The target is a polymerase nucleotidyl transferase domain-containing protein from Methanothrix: MQFLAEPSWKKRVLGVLLYGSWARGDAGPDSDIDLCLVAPVAEDRAGLWREFVSHLRSEKYDLRIFEILPLYIKMAVIEEGSVLWSRDILELYEYFYPFRREWDDQKHRHTLSAGEVKELISAARRTRAGGGP

The starting design is a 68-residue, three-helix minibinder: ESIKEKKEERLQIMLAYVLTSSPPISDSQLDIIESIFEKFQEVKKGKGSVKQLQKLIDSLQRVIEELQ

Predicted complex (target, then binder):
Amino acid sequence: MQFLAEPSWKKRVLGVLLYGSWARGDAGPDSDIDLCLVAPVAEDRAGLWREFVSHLRSEKYDLRIFEILPLYIKMAVIEEGSVLWSRDILELYEYFYPFRREWDDQKHRHTLSAGEVKELISAARRTRAGGGP
Amino acid sequence: ESIKEKKEERLQIMLAYVLTSSPPISDSQLDIIESIFEKFQEVKKGKGSVKQLQKLIDSLQRVIEELQ
């Protein structure tokens, strides 16, 4: 990824991570190679995405933009990912830290008990049956 | 935290996300979610593997994507 060292790329890209089955070590021969582009200050992430894809030589790559991912996928990138490139590894880990704090907060305040899950499923079934036509 | 515990935490939050979100969930989607939950409870009792947890996460991710 030599092109990432260029100033225009370094300004927009904080890091590139491998995640998913390849990073976990459980990829099969037909598994996509999941890449995550970390770009906290990019103004045109769709354009950045297209530029980055133009440097990829295979359709096996699945490129995602970290900033638009749901938090639970962001945490998969943070916890399971391997850093392929970063302009500054300390800056990258500092950038990740607030997401880890939010994740920990969600686990403490919003995680449903097994009883709550069972009740939500039962209520959803009752609502559909009673609210049918 | 072990890898298993981290995946358990992720699946737990994904269940909270899908069950407390506003879009209506179909009966067939509820069947899938309930099956995922039941298998998750078995894994939490120490009977399952990290690989089984990843399959449950992948299955629930597909349901979440259908609701969007």

The site is mostly helical. The binder's first helix runs from target Glu79 and Glu80 past Trp103 and Lys107 to the loop carrying Leu112. Its second helix lies along the target stretch from Ala114 to Arg128, and its third meets target Arg24 and Tyr72.

Every binding outcome here comes from a computed assessment of a predicted structure, and nothing is measured. Each variant mutates the reference, meaning the best binder so far, and is compared with it.

## Variant 1: positions 25, 27 and 54

What happens with Ile25 to Gln, Asp27 to Leu and Gln54 to Tyr? Binder Ile25 and Asp27 graze target Arg128, Asp27 also brushes target Arg125, and Gln54 rests against target Arg24.

Prediction: The variant ranks worse. The model cannot place it reliably, and no single mutation can be blamed.

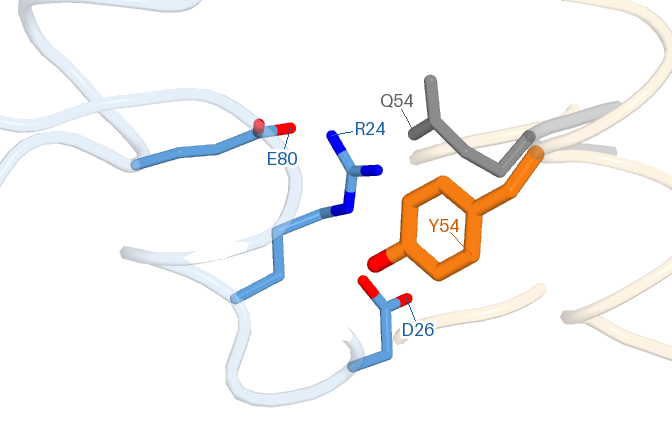
Gln54 to Tyr, with the old side chain gray, the new one orange, and target Arg24, Asp26 and Glu80 blue. These views use one predicted model apiece and draw its polar contacts as dashes; the text counts only contacts that most of the models share.

## Variant 2: position 30

Binder Leu30, in the second helix, sits against target Ala124 and Arg125. How does Leu30 to Phe fare?

Prediction: It scores far below the reference, with no dependable binding geometry. A rigid aromatic ring may be too bulky where these helices meet.

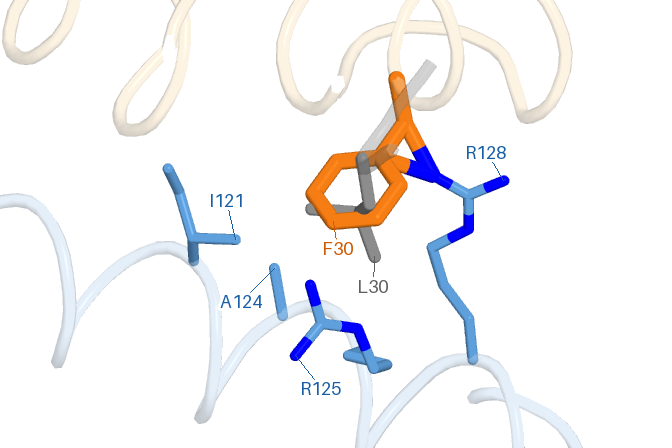
Leu30 to Phe beside target Ile121, Ala124 and Arg125.

## Variant 3: positions 26, 37 and 64

What about Ser26 to Glu, Phe37 to Leu and Ile64 to Tyr? Binder Phe37 covers target Ala114, Val117 and Lys118, while Ser26 and Ile64 just reach target Arg128 and Tyr72, respectively.

Prediction: It ranks about the same, so the reference stays. Glu26 forms a salt bridge with target Arg128, Leu37 keeps the ring's partners, and Tyr64 meets target Pro70. Added contacts need not add up to a better design.

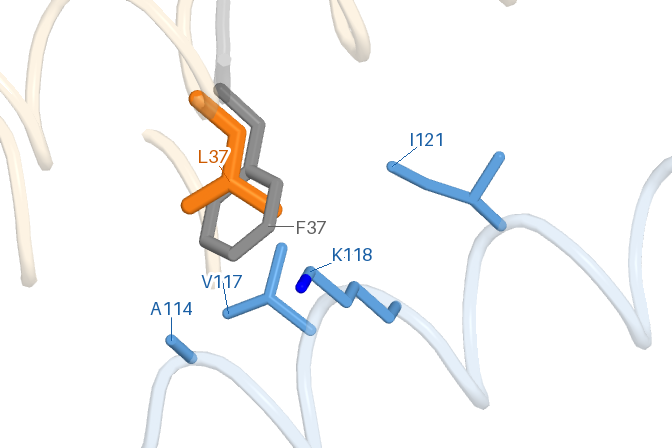
Phe37 to Leu with target Ala114, Val117 and Lys118.

## Variant 4: position 10

In the first helix, binder Arg10 lies against target Ala76 and Trp103 and forms salt bridges with target Glu79 and Glu80. What does Arg10 to Ser do?

Prediction: Predicted binding is weaker, and the binder's placement is uncertain. Serine gives up both the charge and the long side chain, and either could matter.

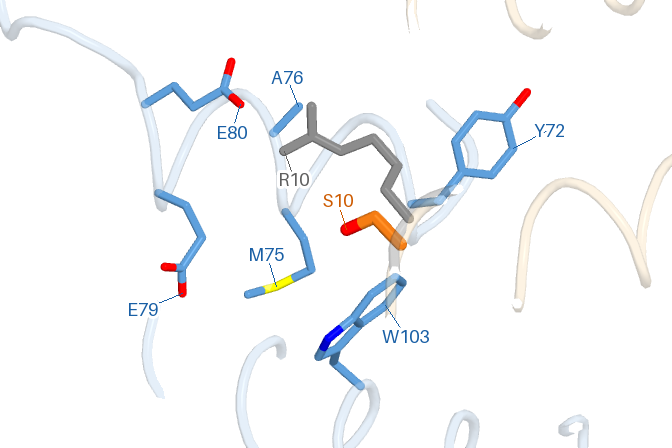
Arg10 to Ser among target Ala76, Glu79, Glu80 and Trp103.

## Variant 5: positions 12, 27 and 37

How do Gln12 to Arg, Asp27 to Ile and Phe37 to Ser combine? Binder Gln12 touches target Thr111 and hydrogen-bonds to the backbone of target Leu112. Asp27 skims target Arg125 and Arg128, and Phe37 covers the patch around target Val117.

Prediction: The combination is computed to be unfavorable, and no clear pose emerges. Serine may leave that hydrophobic patch uncovered, though the mutations cannot be separated.

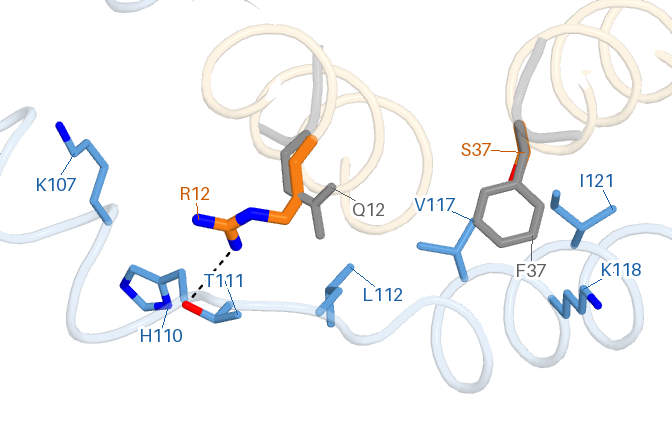
Phe37 to Ser and Gln12 to Arg with target Thr111, Leu112 and Val117.

## Variant 6: positions 12, 31 and 64

Binder Gln12 holds the target's Leu112 loop, Asp31 pairs with target Arg125, and Ile64 grazes target Tyr72. What follows from Gln12 to His, Asp31 to Tyr and Ile64 to Arg?

Prediction: By the model, this variant is far less likely to bind, and it has no reliable pose. Disturbing a hydrogen bond and a salt bridge together is one plausible cause.

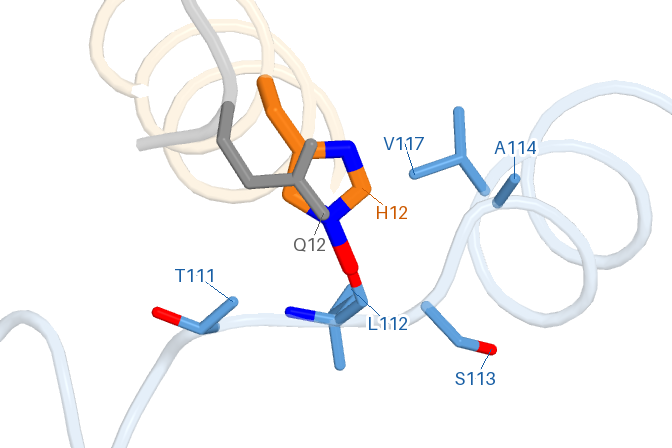
Gln12 to His beside target Thr111, Leu112 and Ser113.

## Variant 7: position 12

What does Gln12 to Met do alone? It replaces the amide that hydrogen-bonds to the backbone of target Leu112.

Prediction: It scores below the reference, and its position on the target is unresolved. Methionine is similar in length but lacks the amide, suggesting that a polar tip suits this loop.

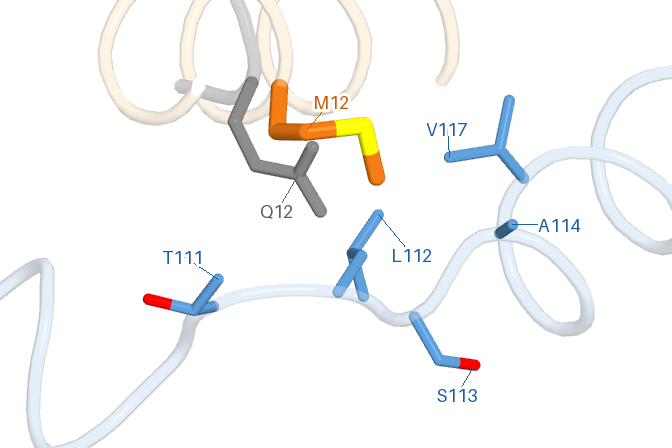
Gln12 to Met near target Thr111, Leu112 and Val117.

## Variant 8: position 31

Binder Asp31 makes a salt bridge with target Arg125 from the second helix. How does Asp31 to Pro compare?

Prediction: Proline ranks worse and yields no trustworthy pose. It removes the charge and cannot donate a helical backbone hydrogen bond, so both interface and helix may suffer.

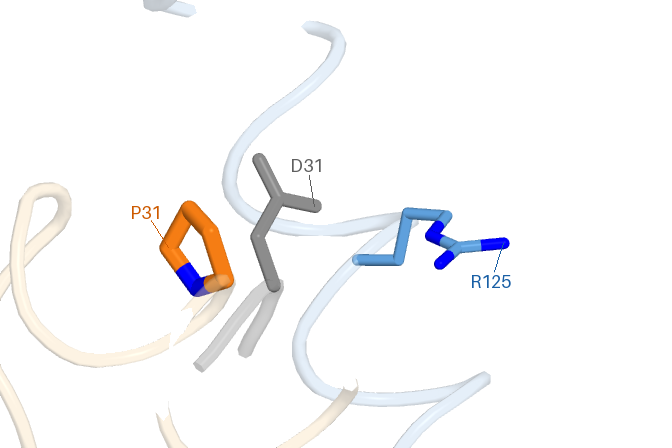
Asp31 to Pro opposite target Arg125.

## Variant 9: positions 6, 7 and 31

What comes of Lys6 to Gln, Lys7 to Tyr and Asp31 to His? Binder Lys6 brushes target Glu79, Lys7 pairs with target Glu80 near the target's like-charged Arg24, and Asp31 pairs with target Arg125.

Prediction: The model expects weaker binding and finds no settled arrangement. Losing complementary charges at both ends of the site may be responsible.

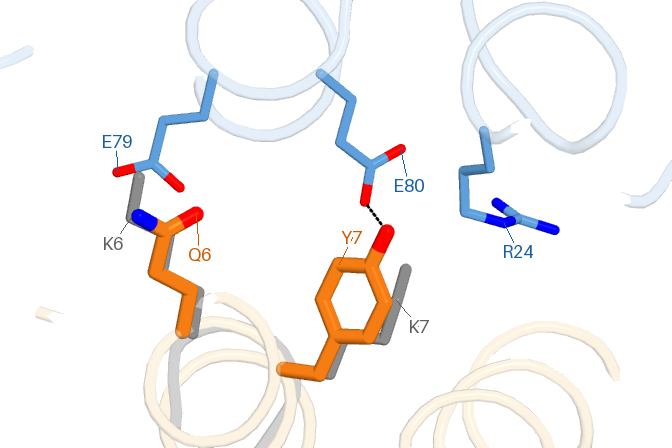
Lys7 to Tyr and Lys6 to Gln with target Arg24, Glu79 and Glu80.

## Variant 10: position 16

Binder Ala16, in the first helix, touches target Leu112. What is the effect of Ala16 to Tyr?

Prediction: It scores far above the starting design and becomes the reference. Tyr16 lies against both target His110 and Leu112, probably covering surface that a methyl group cannot reach. Elsewhere, binder Ile13 trades target Lys107 for His110, and binder Glu65 gains a salt bridge with target Arg64.

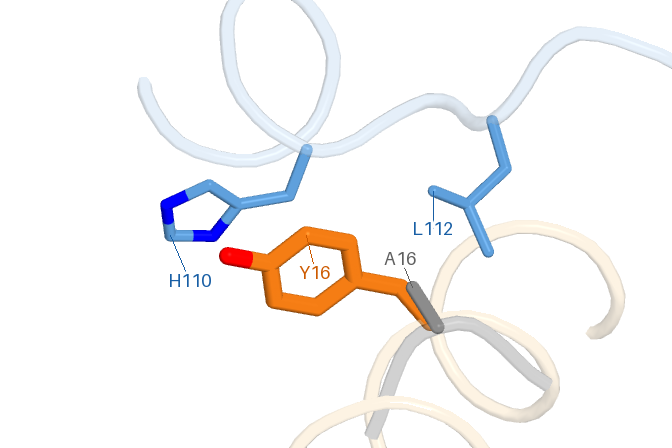
Ala16 to Tyr beside target His110 and Leu112.

## Variant 11: position 64

In the third helix, binder Ile64 makes glancing contact with target Tyr72. How does Ile64 to Trp fare?

Prediction: The mutation is computed to be strongly unfavorable. Yet Trp64 packs against target Pro70 and Tyr72, and binder Tyr17 gains a hydrogen bond to target Gln106. The contacts do not explain the drop.

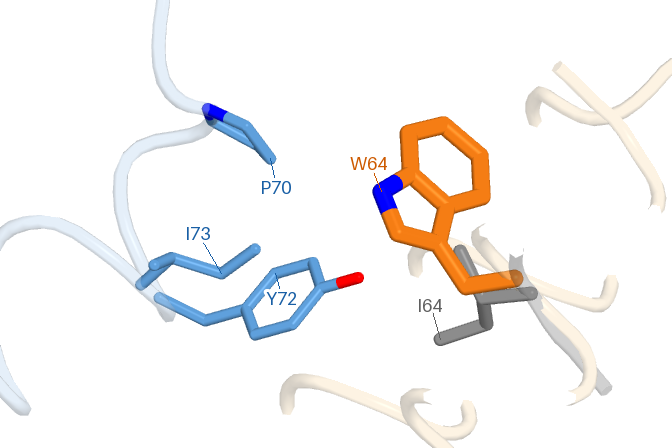
Ile64 to Trp with target Pro70, Tyr72 and Ile73.

## Variant 12: positions 9, 16 and 17

What about Glu9 to Ile, Tyr16 to Ala and Tyr17 to Glu? Binder Glu9 forms a salt bridge with target Lys107, Tyr16 covers target His110 and Leu112, and Tyr17 leans on target Tyr72.

Prediction: This set ranks worse. Ile9 still touches target Lys107 without the charge pair, Ala16 keeps only target Leu112, and Glu17 merely skims target Gln106 and His110. Losing the ring at 16 probably contributes.

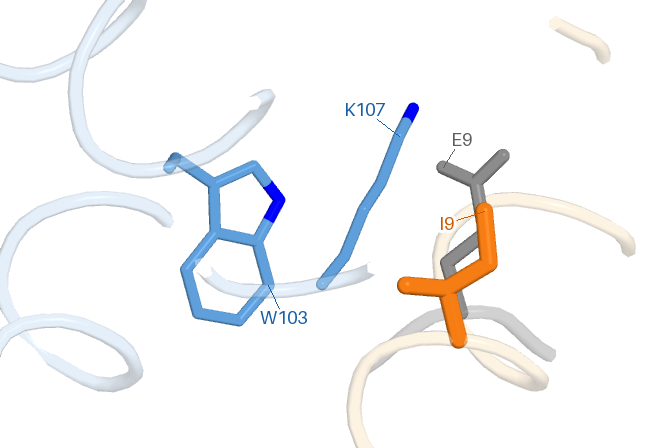
Glu9 to Ile near target Trp103 and Lys107.

## Variant 13: position 13

Binder Ile13 now sits among target Trp103, Gln106 and His110. What does Ile13 to Val change?

Prediction: Predicted binding is stronger, and this becomes the reference. Val13 contacts target Trp103 and Lys107, while binder Tyr16 adds target Thr111. One carbon fewer may let the helix settle more comfortably against the target.

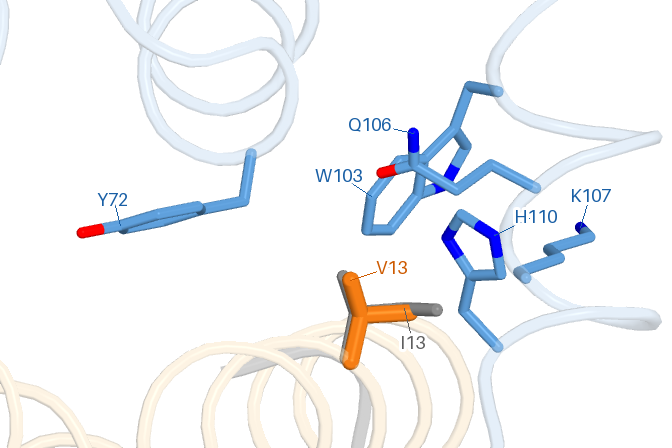
Ile13 to Val among target Trp103, Gln106, Lys107 and His110.

## Variant 14: positions 19, 27 and 37

How do Leu19 to Glu, Asp27 to Glu and Phe37 to Tyr fare together? Binder Leu19 nestles against target Leu112, Val117 and Leu120. Asp27 grazes target Arg125 and Arg128, and Phe37 covers target Ala114, Val117 and Lys118.

Prediction: The variant ranks far worse and cannot be placed with confidence. A charge at 19, among hydrophobic neighbors, is a likely culprit, although it is not tested alone.

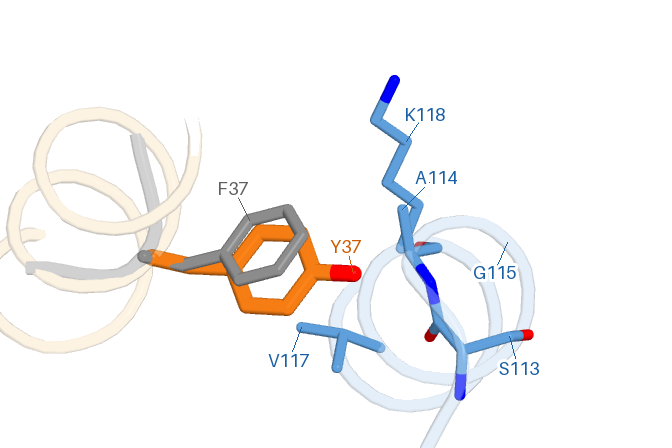
Phe37 to Tyr, overlaid on the earlier design's pose, with target Ala114, Val117 and Lys118.

## Variant 15: position 10

Binder Arg10 touches target Ala76 and pairs with target Glu79 and Glu80. What happens with Arg10 to Met?

Prediction: It scores about level with the reference and is not kept. Met10 retains target Ala76, binder Lys6 picks up target Glu79, and binder Asp58 loses its salt bridge with target Arg24. Given serine's earlier result, length may matter more than charge here, perhaps helped by Lys6 stepping in.

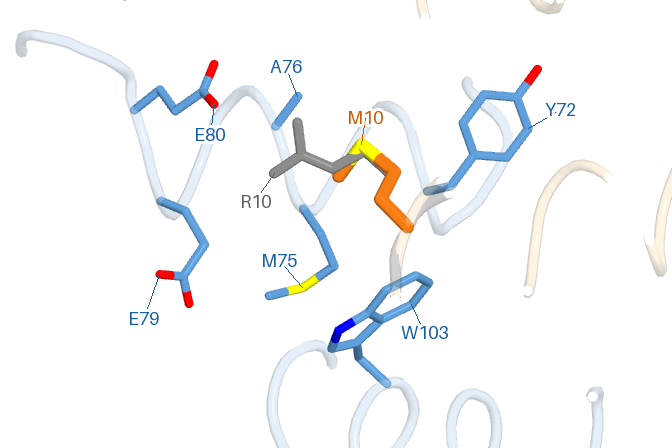
Arg10 to Met with target Ala76, Glu79 and Glu80.

## Variant 16: positions 12, 23 and 25

What follows from Gln12 to Asn, Pro23 to Ile and Ile25 to Lys? Binder Gln12 now only brushes target His110. In the binder's loop, Pro23 has no consistent partner and Ile25 grazes target Arg128.

Prediction: The variant is more likely to bind, by the model, and all three mutations carry forward. Asn12 rests on target Thr111, which binder Tyr16 releases, and binder Asp58 loses its pairing with target Arg24. The loop residues gain no contacts. The shorter amide may fit better, but the loop changes could also be responsible.

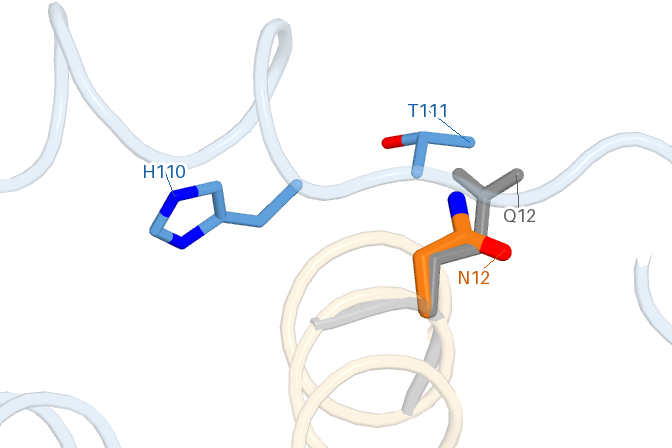
Gln12 to Asn beside target His110 and Thr111.

## Variant 17: position 16

Binder Tyr16 still lies against target His110 and Leu112. What does Tyr16 to Ala do alone?

Prediction: Predicted binding is far weaker. Ala16 touches both of the same residues, while binder Asp27 loses a salt bridge with target Arg125. The area the ring covers seems to matter more than simply reaching those neighbors.

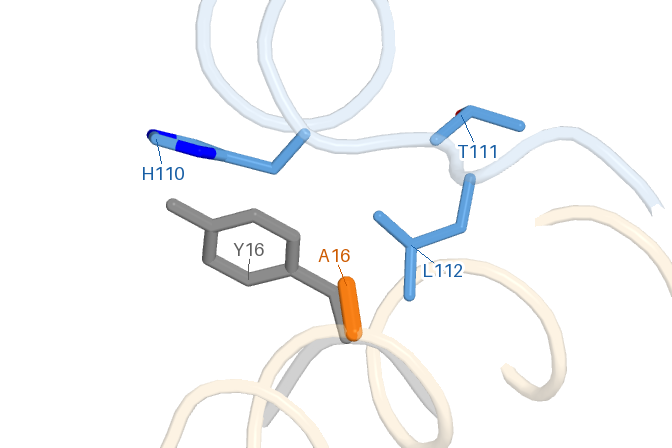
Tyr16 to Ala with target His110, Thr111 and Leu112.

## Variant 18: positions 9, 16 and 26

Binder Glu9 pairs with target Lys107, Tyr16 covers target His110 and Leu112, and Ser26 skims target Arg128. How do Glu9 to Arg, Tyr16 to Arg and Ser26 to Ala compare?

Prediction: Together they score far below the reference. Arg9 hydrogen-bonds to the backbone of target Trp103 and pairs with target Asp104, while Arg16 and Ala26 keep their predecessors' partners. Those contacts do not account for the fall. Arginine may be a poor substitute for the ring at 16, or be repelled at 9 by target Lys107.

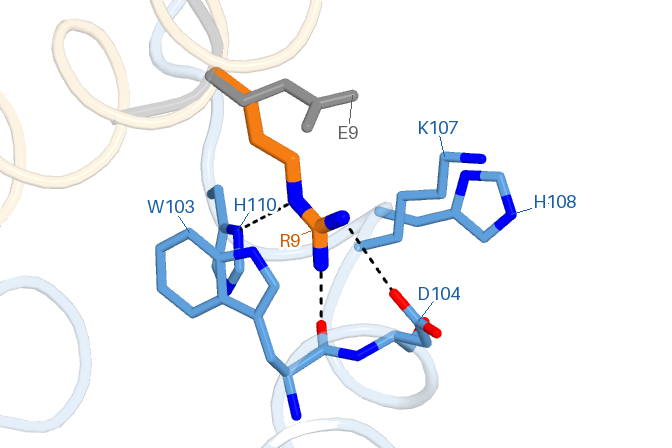
Glu9 to Arg near target Trp103, Asp104 and Lys107.

## What the predictions favor

The best design is variant 16, which carries Gln12 to Asn, Ile13 to Val, Ala16 to Tyr, Pro23 to Ile and Ile25 to Lys. It ranks far better than the start, and its interface is confidently predicted.

Its sequence is: ESIKEKKEERLNVMLYYVLTSSIPKSDSQLDIIESIFEKFQEVKKGKGSVKQLQKLIDSLQRVIEELQ

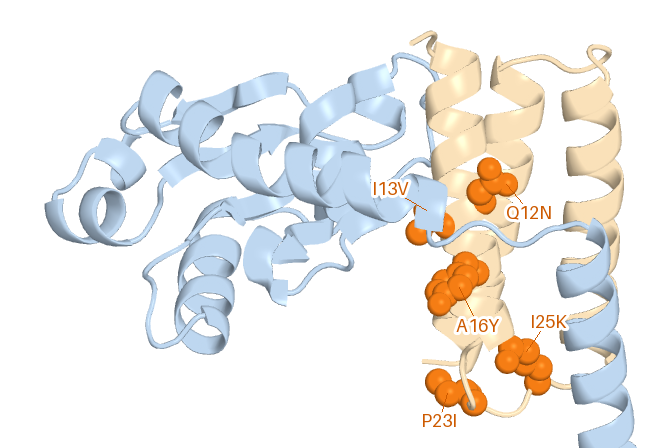
The final complex, with the target pale blue, the binder pale orange and the side chains that differ from the start as orange spheres.

The predictions most clearly favor tyrosine at binder position 16, against target His110 and Leu112, and a compact valine at 13, against target Trp103 and Lys107. Position 12 appears to suit a polar amide beside target Thr111. Position 10 seems to need a long side chain, arginine or methionine, over target Ala76.

Binder Leu19, Leu30 and Phe37 supply hydrophobic packing along the target stretch from Leu112 to Arg125, and leucine is tolerated at 37 in one combination. Complementary charges border this surface: binder Glu1 and Glu9 meet target Lys107, binder Lys7 and Arg10 meet target Glu80, and binder Asp27, Asp31 and Glu34 gather around target Arg125. Support for these pairs comes mostly from modelled contacts and combined mutations.

The predictions disfavor serine at 10, methionine at 12, alanine at 16, phenylalanine at 30, proline at 31 and tryptophan at 64. Less certainly, they argue against a charge at 19 or a small polar residue at 37. Overall, they favor side chains sized to each patch, with aromatic bulk at 16 and restraint at 13 and 30.